# Minibinder contacts with the SduA C-terminal domain

The target was a Shedu protein SduA C-terminal domain-containing protein from Bacteroidota.

Target sequence: MLYDRDYKILTEEEKKIWEKVESIFIKEKTRKKGGVSVKGLDNYYKNLPTAALHYQQLFPNNYLDADSYCEKENYTTLQEFKVLLGKGCTEQEILNFIRVKKAYFIITSLFGTTPFNFGHHVAFAFKEFELPSSYVVDFLLVGKNSGGYEFIFVELESPHGLITTADGEFGACIRKGIKQVEDWDIWLEKHYSSLKLVYNKYLGNMHPLPLEFYELDKSRLHYVVVAGRRKNFNQKTYQAKRRLLKSKNILVLHYDNLIDNSIFLLKHRYKVALPEK

Starting binder: MSELQRFLIVLLKIKRTYDSLYYGLMKLKGELSEAKDKGSENGKAIKREQKRYEKQSKKFDAFAESIATFPNLRYMLREADDLYAQLERTQQ

Co-folded model of the target and the binder:
Amino acid sequence: MLYDRDYKILTEEEKKIWEKVESIFIKEKTRKKGGVSVKGLDNYYKNLPTAALHYQQLFPNNYLDADSYCEKENYTTLQEFKVLLGKGCTEQEILNFIRVKKAYFIITSLFGTTPFNFGHHVAFAFKEFELPSSYVVDFLLVGKNSGGYEFIFVELESPHGLITTADGEFGACIRKGIKQVEDWDIWLEKHYSSLKLVYNKYLGNMHPLPLEFYELDKSRLHYVVVAGRRKNFNQKTYQAKRRLLKSKNILVLHYDNLIDNSIFLLKHRYKVALPEK
Amino acid sequence: MSELQRFLIVLLKIKRTYDSLYYGLMKLKGELSEAKDKGSENGKAIKREQKRYEKQSKKFDAFAESIATFPNLRYMLREADDLYAQLERTQQ
């Protein structure tokens, strides 16, 4: 769970506040012949409880709220992450750091990866996402653009394992991650529609599940393996990376790419017009 | 045209400008990251891409500052298309 509470459940106070805000908004709309006023919209969002904002979303517990990811202490957390990477940490220590610090912005920074063009305004994150009876995906990111929803399946590997052999082949560590992503892709080709039951476990109360979540369109699926550091990648690595992206749509990144993306996210994503208390 | 329709049209224009500047900046960040990935042989390239990124970042920041005076605008930008569609459905 990304948050310390269940946003599918509102407290009685939150329900009462939201009902009052809704009733004022509906009354304004009726008086203006079904139109929506600027003042009405401002009052609605100004008075809307944060919990109700999440409750309204497609996946209340997975919705990426700007306030959750743009807090000033996240720069300090990112520096701690850089220190962790420098100490020769394991993949499990990275996963534990992200969980304990709630540093999910390091993963959601992947929305800042070229060529992705989705998830800036509406985005969700799932940790330990189940492919039923077969696999658990480290992170699934879901983002919206004008063309609908797109999906990033993420596998994290060791920051210090062998990335490229002398022969120019992927090393054992990253090859493990690539194999796992390939297995996910094969599974998704055969069983994508079964994800409807998985997504329904996360689904909020206000929207039906869109078709993109259970009707396969492989052009909406993206795969990322994160392994090693910038210094571990050489020219043969980049050649292999380029071939893999073109042949299988699997993007290989290193942890310094996540650092760069995290800096971008923290600086630019929710800078505009943050809510006042 | 109603006052609300005029507002929503302006809101959609703001969203399009914001998105254009944001994704343009994201593209330049990607190019800088690629220059860094190619290493010291691209030291000139790194400096060039850094300058391009910083110039676009300044434009984005200036735009973001100019609209920061509108309370709750970020929520309105997120839902601008839905709000406009909702308006169209409720018109007579």

All structures below, and every gain, loss or neutral effect, were estimated by computation rather than measured.

## Helix 3 and the ends of helix 1

The first mutant combined R78→L and L87→Y and was expected to make little difference. In the template, the leading design at each step, binder R78 hydrogen-bonded to target Y63 and lay against H121. Leucine kept the H121 contact but could not form the hydrogen bond, while binder E79 gained one to target Q57. Position 87 had no lasting contact with the target as either residue. The starting binder remained the template.

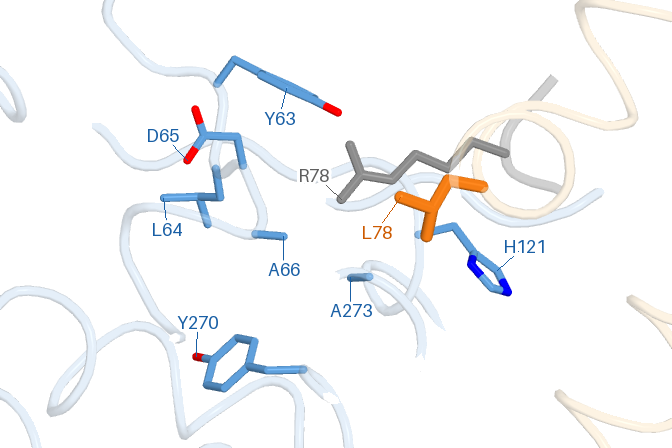
R78→L near target Y63 and H121, with the old side chain in gray, the new one in orange and target residues in blue. The close-ups each come from a single predicted structure, whose polar contacts are dashed; the discussion ignores those that don't recur across predictions.

L4→F with R74→K was also predicted to be neutral and was not kept. Early in helix 1, phenylalanine met target V36 just as leucine had. In helix 3, lysine preserved the salt bridge to target D67 and also touched Y270. Both changes conserved the character of the side chain, which probably explained the small effect.

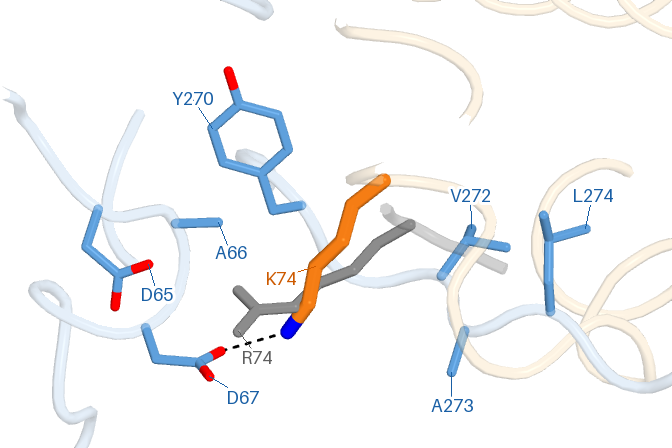
R74→K beside target D67 and Y270.

Pairing D37→E with R78→L was expected to hurt, and the mutant was dropped. Binder D37 had formed a salt bridge with target R230, rested against Y238 and hydrogen-bonded to H254. The longer glutamate kept R230 and Y238 but traded the H254 bond for bonds to Y238 and N257, and binder K36 lost contact with R230. L78 again lacked the bond to target Y63. Since R78→L had appeared in a neutral mutant, the extra length at 37 was the likelier cause, though it was never tested alone.

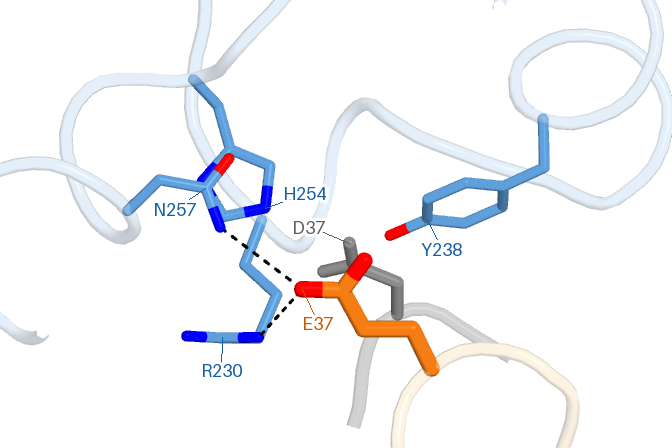
D37→E among target R230, Y238, H254 and N257.

## Helix 2, the following loop and helix 1

F60→Y and F70→W together left the prediction about where it was. The tyrosine in helix 2 stayed against target H268 and added a hydrogen bond to its backbone. In the loop, tryptophan reached target V38, where F70 had made no stable contact. These additions brought no clear benefit, and the template stood.

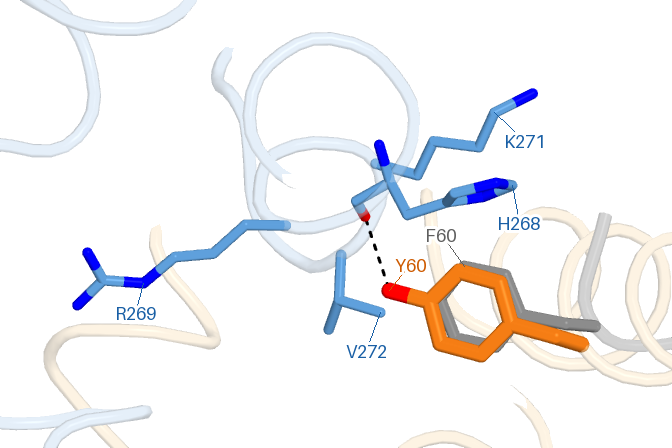
F60→Y next to target H268.

A mutant carrying K29→L and R74→V was expected neither to help nor to hurt, and was set aside. Binder K29 had hydrogen-bonded to target N261 and the backbone of G112, whereas leucine retained only the contact with F264. V74 gave up the salt bridge to target D67 and leaned on Y270. Either those polar links were dispensable, or new contacts near the end of helix 1, with target Q235, Y238 and H254, offset their loss.

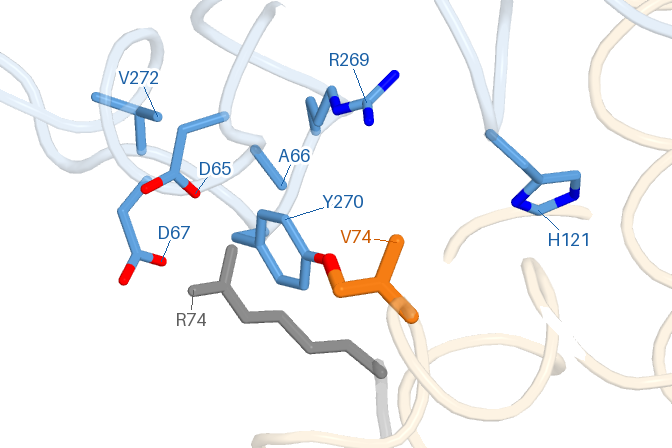
R74→V near target D67 and Y270.

For Y18→T with N72→W, the expected effect was again negligible, so neither was retained. Binder Y18 had hydrogen-bonded to target H120 and lain against both H120 and H121; the short threonine only grazed H120. Tryptophan replaced N72's hydrogen bond to target D42 and its contact with Y45 by settling against V38 and D42, while binder M76 lost touch with D42. The ring at 18 appeared nonessential, unless the tryptophan compensated.

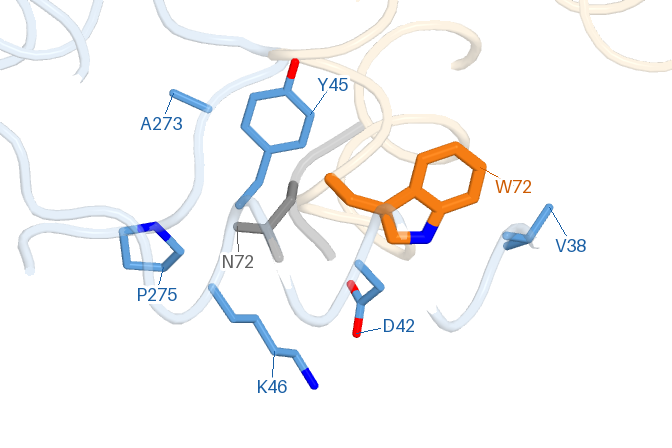
N72→W beside target V38, D42 and Y45.

## The aromatic contacts

D61→Y plus Y75→V was expected to hurt and was discarded. In helix 3, binder Y75 had spanned target Y45 and L53, but valine reached only Y45. In helix 2, Y61 pressed against target H268, which the aspartate had merely brushed, while binder F60 lost that contact. Reduced coverage of the Y45 and L53 patch was a plausible cause, although the rearrangement at H268 could also have contributed.

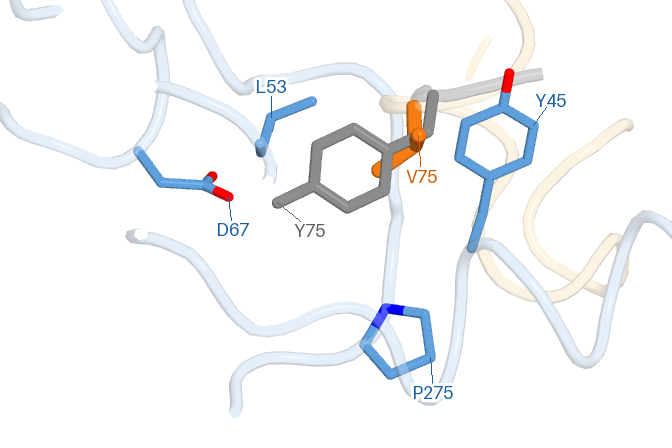
Y75→V facing target Y45 and L53.

The mutant with Y22→R and M26→Y, both in helix 1, was likewise expected to hurt, leaving the template unchanged. Binder Y22 had fitted among target H120, F264 and H268, and arginine held on to H120 alone. Y26 touched target G112 and F264 as methionine had. Nearby, binder Y18 lost its close fit against H120, and D19 lost its hydrogen bond to H121. The pocket of rings seemed better suited to tyrosine than to a flexible cation, but crowding by Y26 could not be excluded.

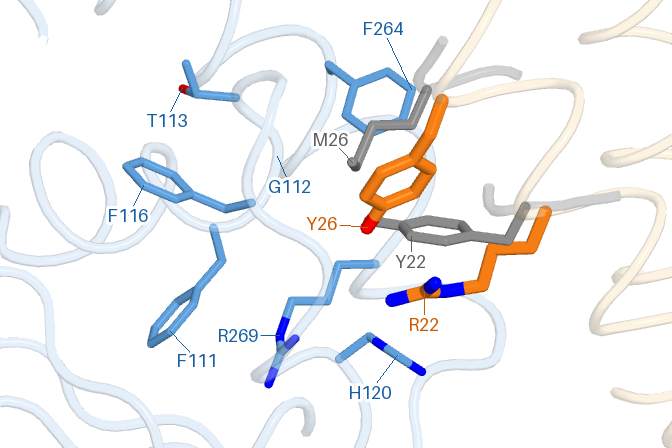
Y22→R and M26→Y near target G112, H120 and F264.

## Charged and polar sites

D19→E with K36→E was expected to hurt severely and went no further. Binder K36 had formed a salt bridge with target D260 and lain alongside R230. Glutamate lost both and placed a negative charge near D260, probably turning attraction into repulsion. Meanwhile, E19 made only glancing contact with target H121, to which D19 had hydrogen-bonded. Either loss could have contributed.

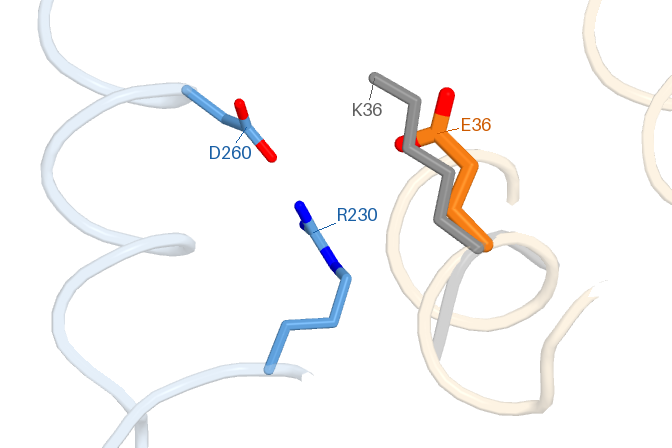
K36→E near target R230 and D260.

No appreciable effect was expected from P71→A with R78→Q, and the template stayed. Loop position 71 only skimmed the target as either residue. Q78 preserved the hydrogen bond to target Y63, added one to the H121 backbone and touched H121 and V122. Together with the leucine variants, this suggested that a positive charge at 78 was not essential.

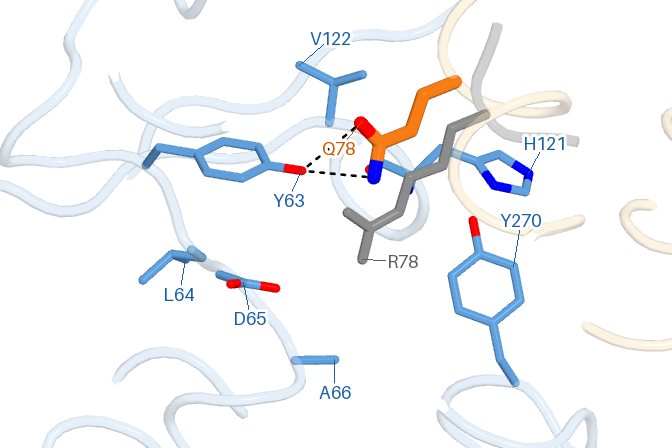
R78→Q among target Y63, H121 and V122.

## The F264 and Y45 patches

K29→F combined with E79→D was expected to help, and this mutant became the template. Phenylalanine gave up the lysine's hydrogen bonds to target G112 and N261 and lay against D260 and F264. The shorter acid at 79 kept its hydrogen bond to target Y45. Elsewhere, binder Y18 gained a bond to the target R269 backbone, D37 gained one to N257, and F60 reached K271. Leucine at 29 had been part of a neutral mutant, so an aromatic ring may have suited this surface better than hydrophobicity alone, but the credit could not be separated from E79→D.

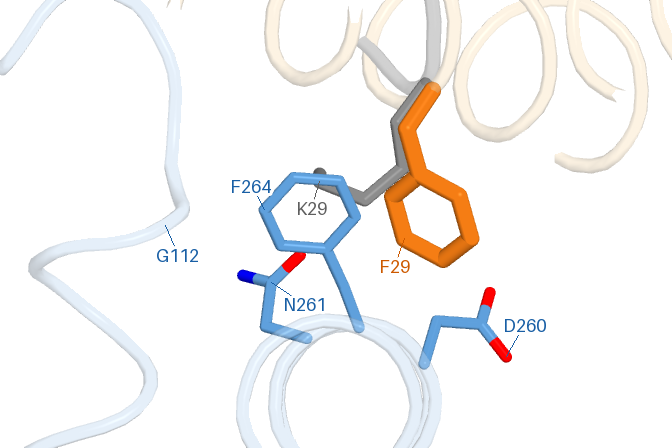
K29→F near target G112, D260, N261 and F264.

Introducing L25→P and L73→E was expected to hurt badly, and both were abandoned. Binder L25 had rested against target F264 and H268, and L73 against V272. The mutant could not be placed reliably on the target, so its contacts were unknown. Proline tends to break a helix and glutamate is a poor partner for a nonpolar surface, so either might have been responsible.

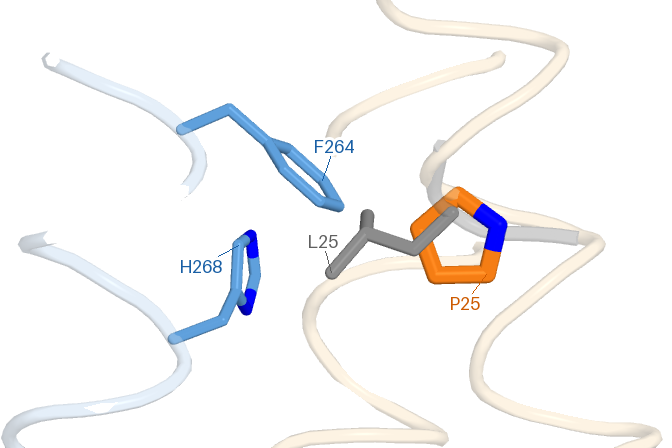
L25→P with target F264 and H268.

Y18→E with N72→R was expected to help and was adopted, joining F29 and D79 in the template. E18 kept the hydrogen bond to target H120 and the contacts with H120 and V272, while giving up H121 and the R269 backbone. In the loop, N72 had bonded to target D42. Arginine instead hydrogen-bonded to T50 and the backbones of Y45 and L48, still lying against Y45. Its long, hydrogen-donating side chain plausibly suited this site in a way tryptophan had not, although E18 may have shared in the gain.

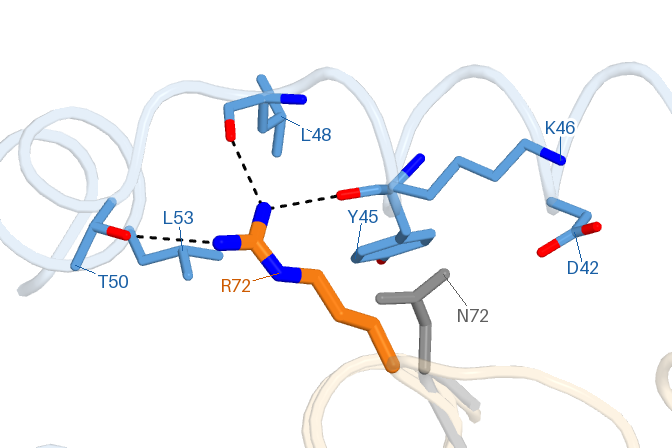
N72→R among target D42, Y45, L48 and T50.

R74→Q and D79→H, both in helix 3, were expected to hurt greatly and were not kept. Q74 lost the salt bridge to target D67 and the contact with A66, touching V272 and L274. H79 exchanged the hydrogen bond to target Y45 for one to Y63 and lay against Y45 and L53. Binder Y22 also lost target H268, and F70 lost V38 and D42. Losing the D67 bridge had been tolerated with V74 on the earlier template, so the bulkier, non-acidic residue at 79 was a reasonable suspect, though unproven.

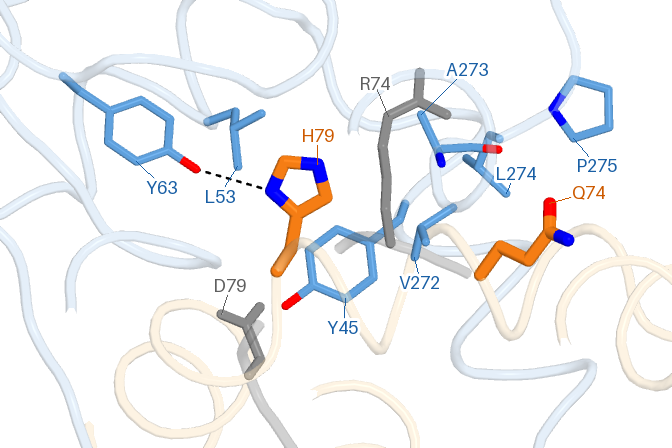
R74→Q and D79→H near target Y45, L53, Y63, V272 and L274.

## What the target wants from a binder

The best design carried Y18→E, K29→F, N72→R and E79→D. It was predicted to be a large improvement on the start, with a confidently modelled interface.

Final binder: MSELQRFLIVLLKIKRTEDSLYYGLMKLFGELSEAKDKGSENGKAIKREQKRYEKQSKKFDAFAESIATFPRLRYMLRDADDLYAQLERTQQ

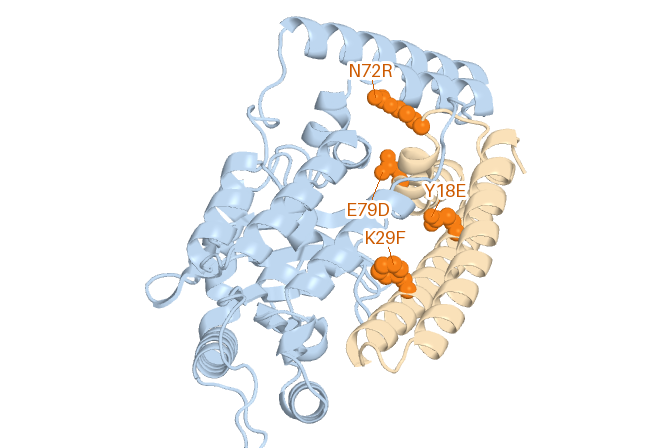
The final complex, with the target in pale blue, the binder in pale orange and the side chains that differ from the start as orange spheres.

The predictions favored aromatic and nonpolar cover of target F264 and H268, supplied by binder Y22, L25, M26, F29 and Y53. Around target Y45, they favored a large ring at 75, a long hydrogen-bond donor at 72 and a short acid at 79. Aspartates at 19 and 37 suited target H121 and the R230 and H254 site, while glutamate at 18 kept a bond to H120. Binder L4 and F7 covered target V36, V38 and L41, and L73 met V272. Positions 4, 60, 71, 78 and 87 appeared more tolerant.

The predictions argued against an acid at 36 near target D260, proline within helix 1, a charge at 73, lengthening the acids at 19 and 37, histidine at 79, and removing the rings at 22 or 75. Because every mutant carried paired changes, these preferences for individual positions remained inferences.